# Reading an antibody interface on an AsnC family regulator

The target is an AsnC family transcriptional regulator from Candidatus Woesearchaeota, possibly just one domain of it.

Target sequence: MTAAMHWGDPLISAFVLIAVRAGREKKVLNEIQGVKGIEFVNELYGEWDLIAKLEGEQLEAIDHIISDDIRTNPDVKLTSTMIVAR

The binder is an antibody Fv with a heavy chain (HC) and a light chain (LC), each numbered sequentially.

Starting design: VH: QVQLVESGGGLIQPGGSLRLSCAVSGFIFGIYPMTWVRQAPGKGLEWVSVILRSGRAHYADSVVGRFTISRDNSKNTLYLQMNSLRAEDTAVYYCASNDNQTRNIWDFDYWGQGTLVTVSS VL: DIQMTQSPSTLSASVGDRVTITCRASQSNDYNLAWYQQKPGKAPKLLIYDASDLQSGVPSRFSGSGSGTEFTLTISSLQPDDFATYYCQQAEGIESVTFGQGTKVDIK

Co-folded model of the target and the binder:
Amino acid sequence: MTAAMHWGDPLISAFVLIAVRAGREKKVLNEIQGVKGIEFVNELYGEWDLIAKLEGEQLEAIDHIISDDIRTNPDVKLTSTMIVAR
Amino acid sequence: QVQLVESGGGLIQPGGSLRLSCAVSGFIFGIYPMTWVRQAPGKGLEWVSVILRSGRAHYADSVVGRFTISRDNSKNTLYLQMNSLRAEDTAVYYCASNDNQTRNIWDFDYWGQGTLVTVSS
Amino acid sequence: DIQMTQSPSTLSASVGDRVTITCRASQSNDYNLAWYQQKPGKAPKLLIYDASDLQSGVPSRFSGSGSGTEFTLTISSLQPDDFATYYCQQAEGIESVTFGQGTKVDIK
């Protein structure tokens, strides 16, 4: 069920900040970059190592990608998720 | 408070089947991956299987094709269906979980007390 | 497969001793490495995750360190409650989760 103002909206978007083990940034990027529902992954400067943009039809799809495809990676130390507001 | 309680272990002959259960309380069951780990008598720990939040399952090479992990979210229960049992499957079977939603899933901070499976002719 | 080898297999120590247990990996990588304590007839208990991070509720006399192929668990001043078997655990991939064979800490 969606509100009328959301008819025609394509997808829910989220950004996930990812901290990884030192030296594993490229490996983790390559392992998650091809996952369905991940639009892109970029390396960052600073305390966080990667940022991923996720898209899904529902919030549950975003949660499944994070849990199943990101947090299952043993080189991932920590994640922080931001759901895109309209 | 989280509690994990395994059941369904027992004595079975080689080639037989058993289904283990792990009853979970103290958190919302369906949002955390669940894992089986086993320990042969007098031996170390061996990872067996995981079921992910989406329902996808993964297995150790030693059990793939013979064991099936599943869960019933309405009963807050994790299962391990074990078919074609062998003597080397004799072990205490633990269910385990990590309920931290920000770290990876391999740091098991909750464990049940285990259920013994003995496979002997 | 990644092999995790612990040393020593058994050690004897007295209350108050500093105890060091080593876990060596067959490949040179920084692993997601955890340490567990297990007492007879009980389930394992998580002590250390991510090589050096102390799990909530674990006494500060426990510490972890290491990288590459060698990791250590240290108990700075052994207490009576610490006589147990200790396991390291690594995960390199979803189907590559392995434990060391264990180190038993006995009373001297």

The site on the target includes a helical stretch carrying D63, H64, S67, D68, D69 and R71. A loop containing T72, P74, D75 and V76 leads on to a strand at K77 and L78, while R21 and R24 add positive charge nearby. All structures and binding outcomes here come from computation, not experiment.

## CDR-H3 and the light-chain loops

What happens with N to R at HC position 104, together with D to N at LC 50, A to G at LC 91 and E to L at LC 92? The design ranks far worse than the start. HC N104 originally hydrogen-bonds to the backbone of target P74 and V76, and LC D50 forms a salt bridge with target R21. Losing these may matter, but the variant cannot be placed reliably, so no single swap takes the blame.

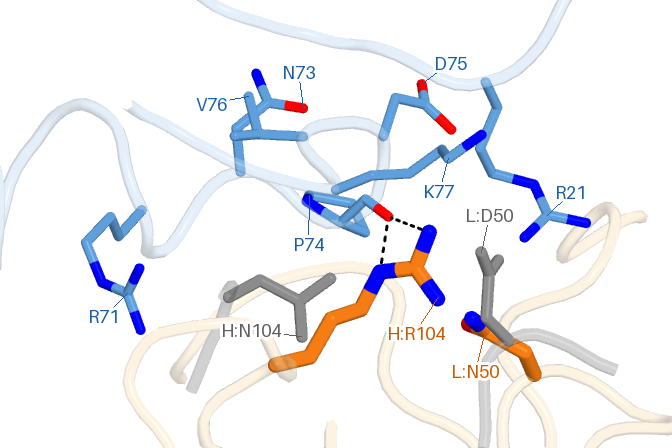
N to R at HC 104 and D to N at LC 50, with old side chains gray, new ones orange, and target residues including R21, P74 and V76 blue. Here and below, any dashes link polar atoms that lie close in one sampled model; only those that persist from model to model count as bonds in the text.

How about D to T at LC position 30 with G to S at LC 93? This pair comes out ahead in the prediction and becomes the working design. LC 30 gives up a backbone hydrogen bond to target R24, while LC 93 only grazes target P74 before and after. The contacts do not explain the gain.

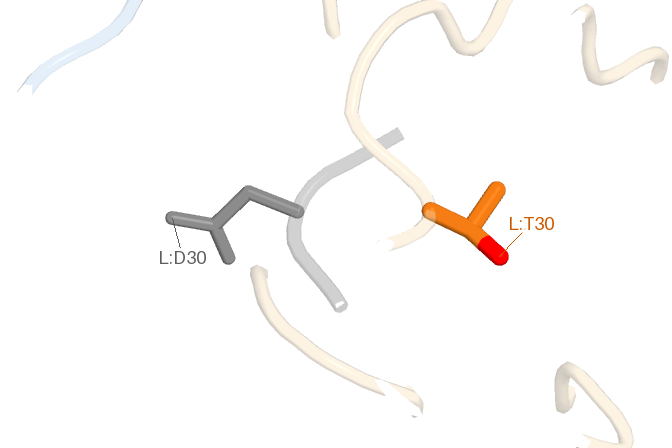
D to T at LC 30, with the old binder laid onto the new pose.

Does I to V at HC position 105 make a difference? It is predicted to destabilize the complex. Isoleucine rests against target R71 and T72 and shares a backbone-to-backbone hydrogen bond with R71. Valine, one carbon smaller, keeps only the T72 contact. The salt bridge from HC R56 to target D68 and a hydrogen bond from HC T102 to target T79 also disappear, suggesting that the loops settle differently.

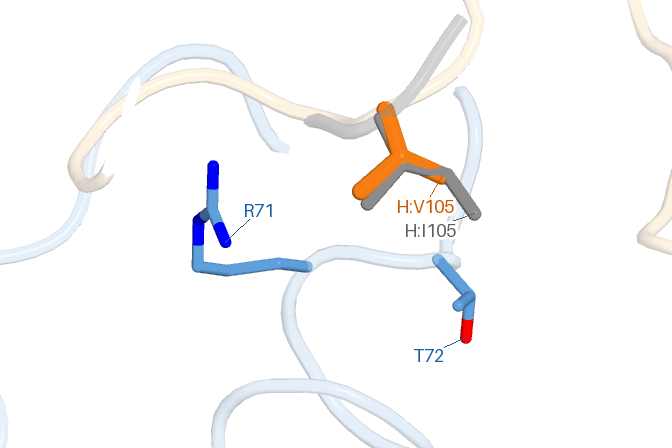
I to V at HC 105, beside target R71 and T72.

## Around the target helix and R21

What follows from L to F at HC position 52 and S to G at HC 54, plus Y to W at LC 31 and D to E at LC 50? Predicted affinity falls sharply. In the working design, HC L52 lies against target D68 and T72, HC S54 hydrogen-bonds to D68, and both LC residues engage target R21. Added bulk and a missing serine hydroxyl could disturb both patches, though there is no dependable model to confirm it.

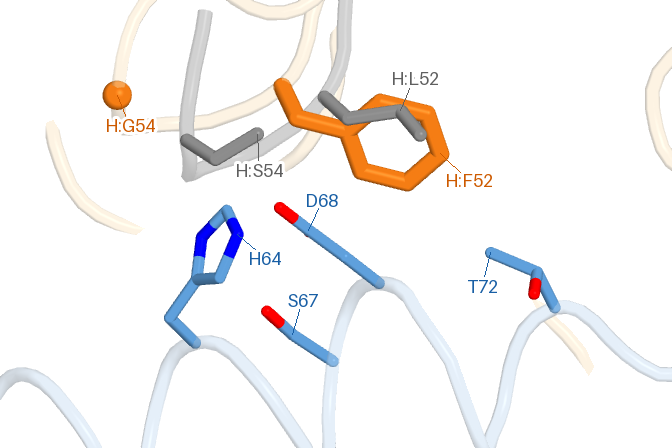
L to F at HC 52 and S to G at HC 54, with target H64, S67, D68 and T72.

What if Q to E at HC position 101 and T to E at HC 102 join Y to D at LC 31 and E to K at LC 95? Predicted affinity rises, and all four swaps enter the working design. LC Y31 leans on target R21, whereas D31 forms a salt bridge with it, a plausible source of the gain that is not tested alone. LC T30 also settles against target R21 and R24, while LC K95 makes no lasting contact.

HC E101 gains a backbone hydrogen bond to target R71, but HC 102 loses its bonds to target T79. HC I105 also lets go of R71, and HC R56 loses its salt bridge to target D68.

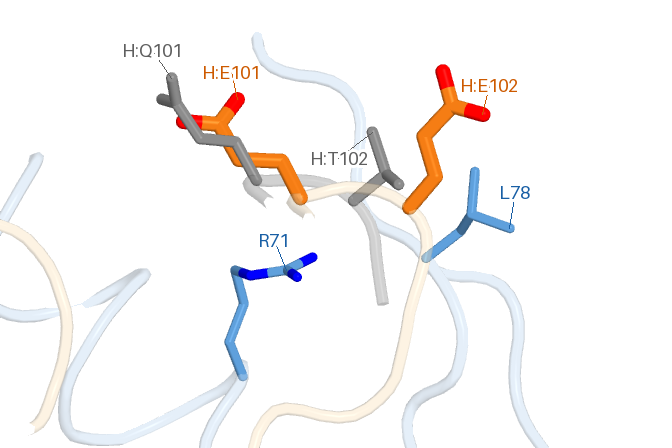
T to E at HC 102 and Q to E at HC 101 near target R71 and L78, with the old binder laid onto the new pose.

How does the complex respond to L to H at HC position 52, N to W at HC 100, N to I at HC 104 and N to T at LC 29? This design comes out far behind, with no trustworthy placement. Isoleucine lacks the amide with which HC N104 bonds to the target backbone, and the swaps also alter HC L52's packing and LC N29's hydrogen bond to target R24. Any of these, or the bulky tryptophan, could be responsible.

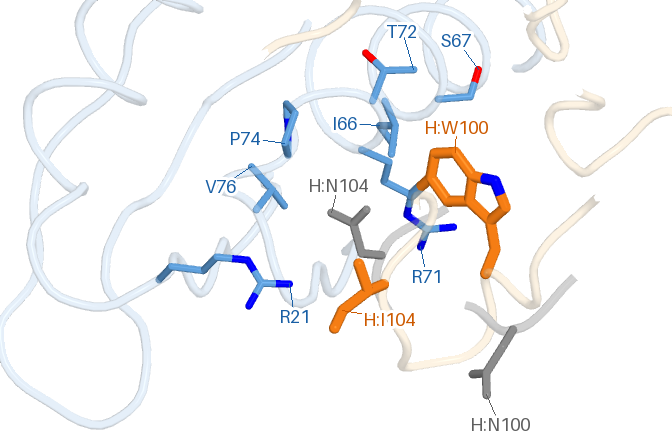
N to I at HC 104 and N to W at HC 100, with target residues including R71, P74 and V76.

What does R to Q at HC position 53 do on its own? The swap is predicted to be deleterious. Glutamine still lies against target H64 and S67 and keeps the backbone hydrogen bond to D68, but it loses arginine's packing and salt bridge with target D63. A long, positive side chain appears to suit this acidic spot.

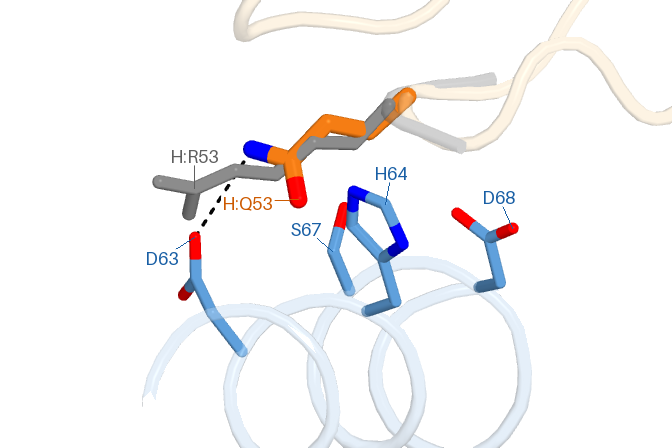
R to Q at HC 53, with target D63, H64, S67 and D68.

Where does a design land with I to V at HC position 31, T to S at LC 30, D to R at LC 31 and D to N at LC 50? It ranks worse. LC 31 and LC 50 both lose their salt bridges to target R21, and the new arginine brings like charges near each other. That probably outweighs gains such as a hydrogen bond from LC S30 to target D75. HC 31 stays at the fringe.

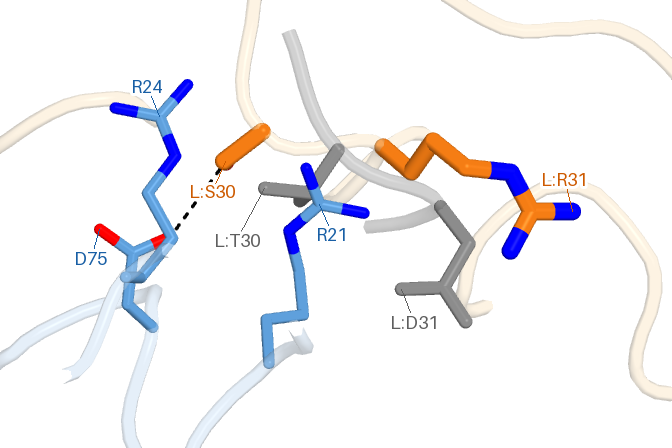
T to S at LC 30 and D to R at LC 31, with target R21, R24 and D75.

## CDR-H1 and CDR-H3

And I to T at HC position 31, alone? Predicted affinity falls. Isoleucine only brushes target S67, and the smaller, more polar threonine has no persistent target contact. So faint a contact does little to explain the result.

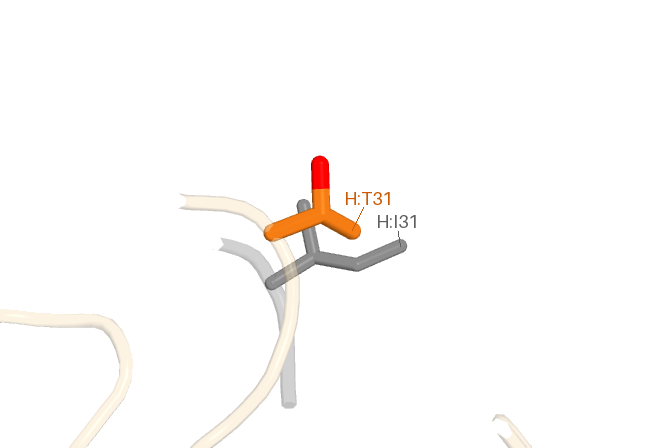
I to T at HC 31.

What does I to V at HC position 105 do in the present working design? This time it is predicted to be neutral, and isoleucine stays. Packing against target T72 weakens, and a few LC contacts drop out, including the salt bridge from LC D31 to target R21, while HC E102 gains contact with target L78. HC I105 has already lost its hold on target R71, which may leave valine less to spoil.

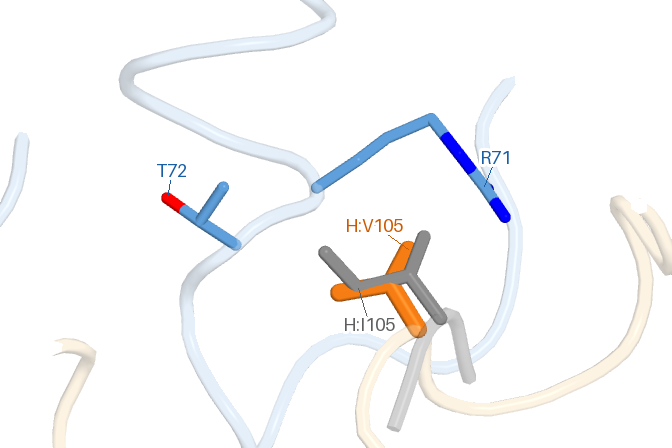
I to V at HC 105, with target R71 and T72.

How does N to D at HC position 104 fare? It comes out behind in the prediction. Aspartate gains a salt bridge with target R21, but it cannot donate the hydrogen bonds that asparagine offers the backbone of target P74 and V76. Nearby, HC W106 loses its hold on target T72 and P74, and HC R103 its bond to target R71. The new charge pair apparently does not repay a loosened loop.

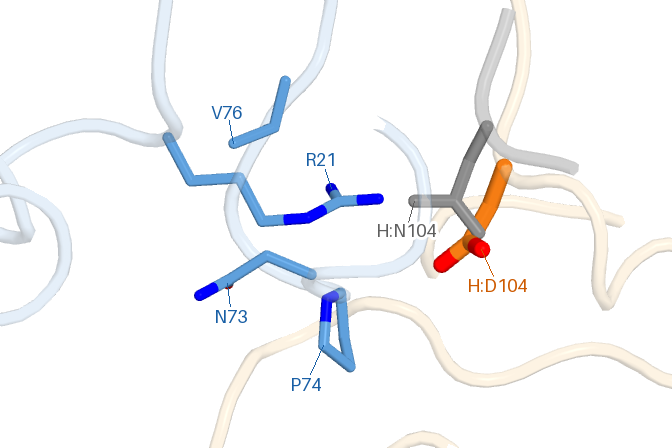
N to D at HC 104, with target R21, N73, P74 and V76.

## Target P74 and the neighboring helix

What comes of A to V at LC position 91? The swap is predicted to stabilize the complex and joins the working design. Both residues touch target P74, but valine offers more nonpolar surface to the proline ring and probably fits more snugly. LC N32 also gains a hydrogen bond to the P74 backbone as HC N104 loses its own.

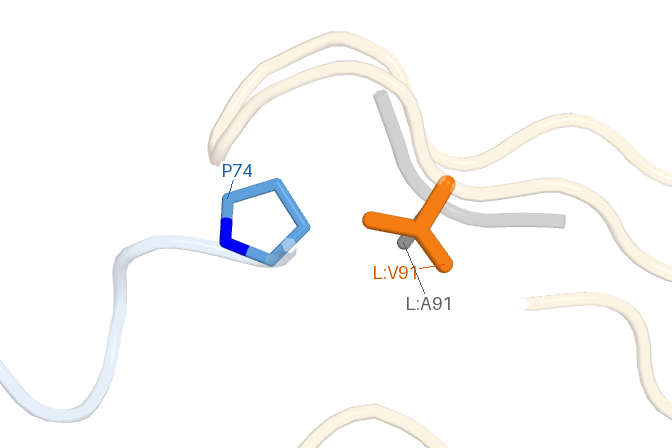
A to V at LC 91, beside target P74.

What if R to Q at HC position 53 is paired with N to T at HC 98? The design ranks worse. Glutamine touches target D63 and adds a hydrogen bond to the backbone of target H64, yet the salt bridge is gone. HC 98 has no stable target contact in either form, so the missing charge is the likelier cause.

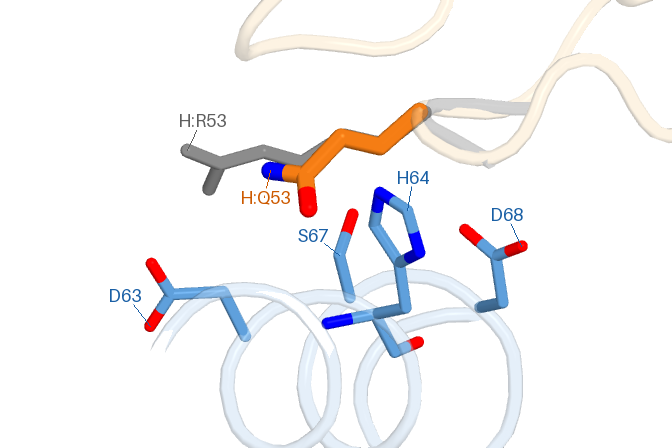
R to Q at HC 53, near target D63, H64, S67 and D68.

How does V to M at LC position 91 compare? Predicted affinity falls. Methionine still meets target P74, but HC W106 shifts its packing from P74 to target T72. The longer side chain may crowd the tryptophan, which would make valine the best fit of the three sizes tried.

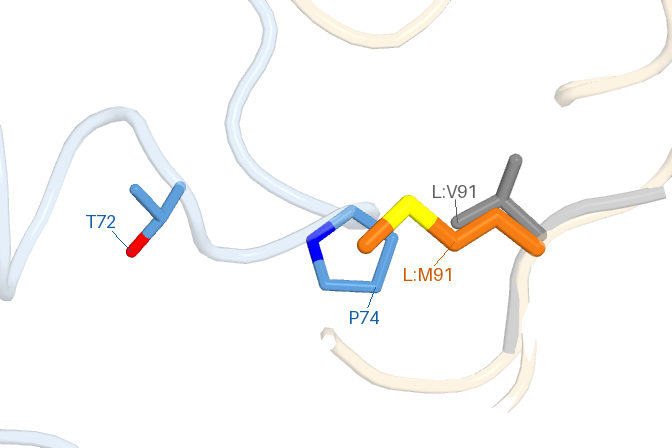
V to M at LC 91, with target T72 and P74.

What about R to Q at HC position 53 alongside N to S at HC 100? The pair is predicted to be deleterious. HC 100 only skims target R71 either way. Glutamine bonds to the backbone of target H64, and HC N104 regains its bond to target P74, but neither seems to replace the salt bridge with target D63.

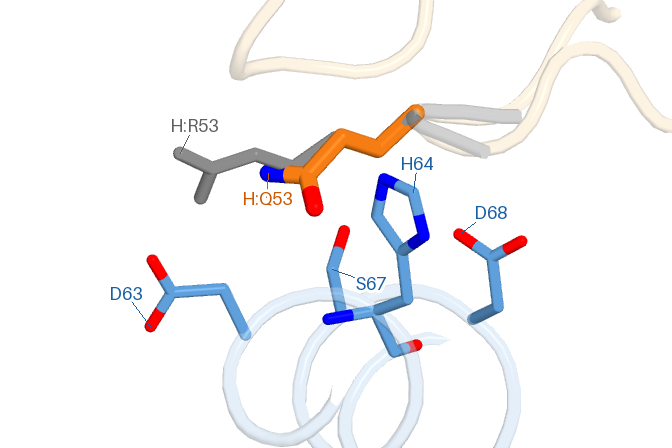
R to Q at HC 53, shown with target D63, H64, S67 and D68.

What is the effect of L to I at HC position 52 with I to G at HC 105? Together they are predicted to destabilize the complex. HC I52 keeps leucine's contacts with target D68 and T72, but glycine has no side chain to lay against T72. HC R53 also loses packing with target D63 and S67 and its backbone bond to D68. Either swap could contribute.

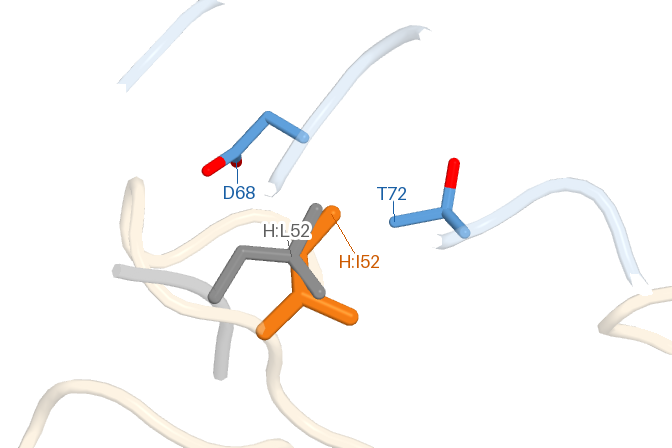
L to I at HC 52, with target D68 and T72.

## The interface as a whole

The best design carries HC E101 and E102 with LC T30, D31, V91, S93 and K95. It ranks far better than the start, and its interface is predicted with moderate confidence.

Final design: VH: QVQLVESGGGLIQPGGSLRLSCAVSGFIFGIYPMTWVRQAPGKGLEWVSVILRSGRAHYADSVVGRFTISRDNSKNTLYLQMNSLRAEDTAVYYCASNDNEERNIWDFDYWGQGTLVTVSS VL: DIQMTQSPSTLSASVGDRVTITCRASQSNTDNLAWYQQKPGKAPKLLIYDASDLQSGVPSRFSGSGSGTEFTLTISSLQPDDFATYYCQQVESIKSVTFGQGTKVDIK

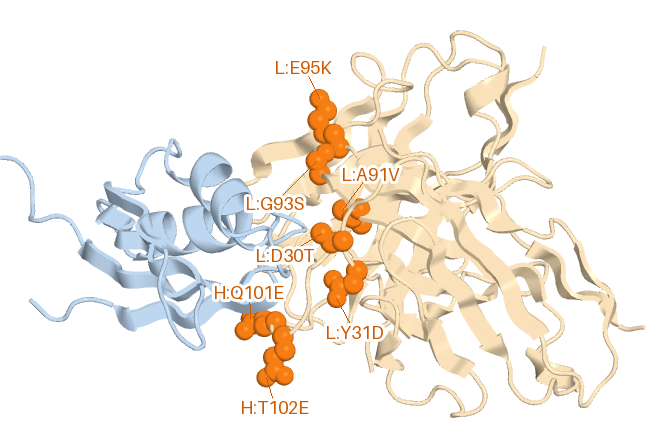
The whole final complex, with the target pale blue, the binder pale orange, and side chains that differ from the start as orange spheres.

Along the target helix, the predictions favor positive charge and hydrogen bonding: arginine at HC 53 for target D63, supported by HC S54 and R56 at target D68 and D69. Around target R21 they favor acidic residues at LC 31 and 50, although that evidence comes from combined swaps. Target T72 and P74 suit fitted nonpolar side chains, with HC L52, HC I105 and LC I94 on the threonine, and HC W106 and LC V91 on the proline.

The predictions also favor keeping asparagine at HC 104 and, for less clear reasons, isoleucine over threonine at HC 31. They argue against glutamine at HC 53, methionine at LC 91, shrinking HC 105, and trading the acids beside target R21 for neutral or positive residues.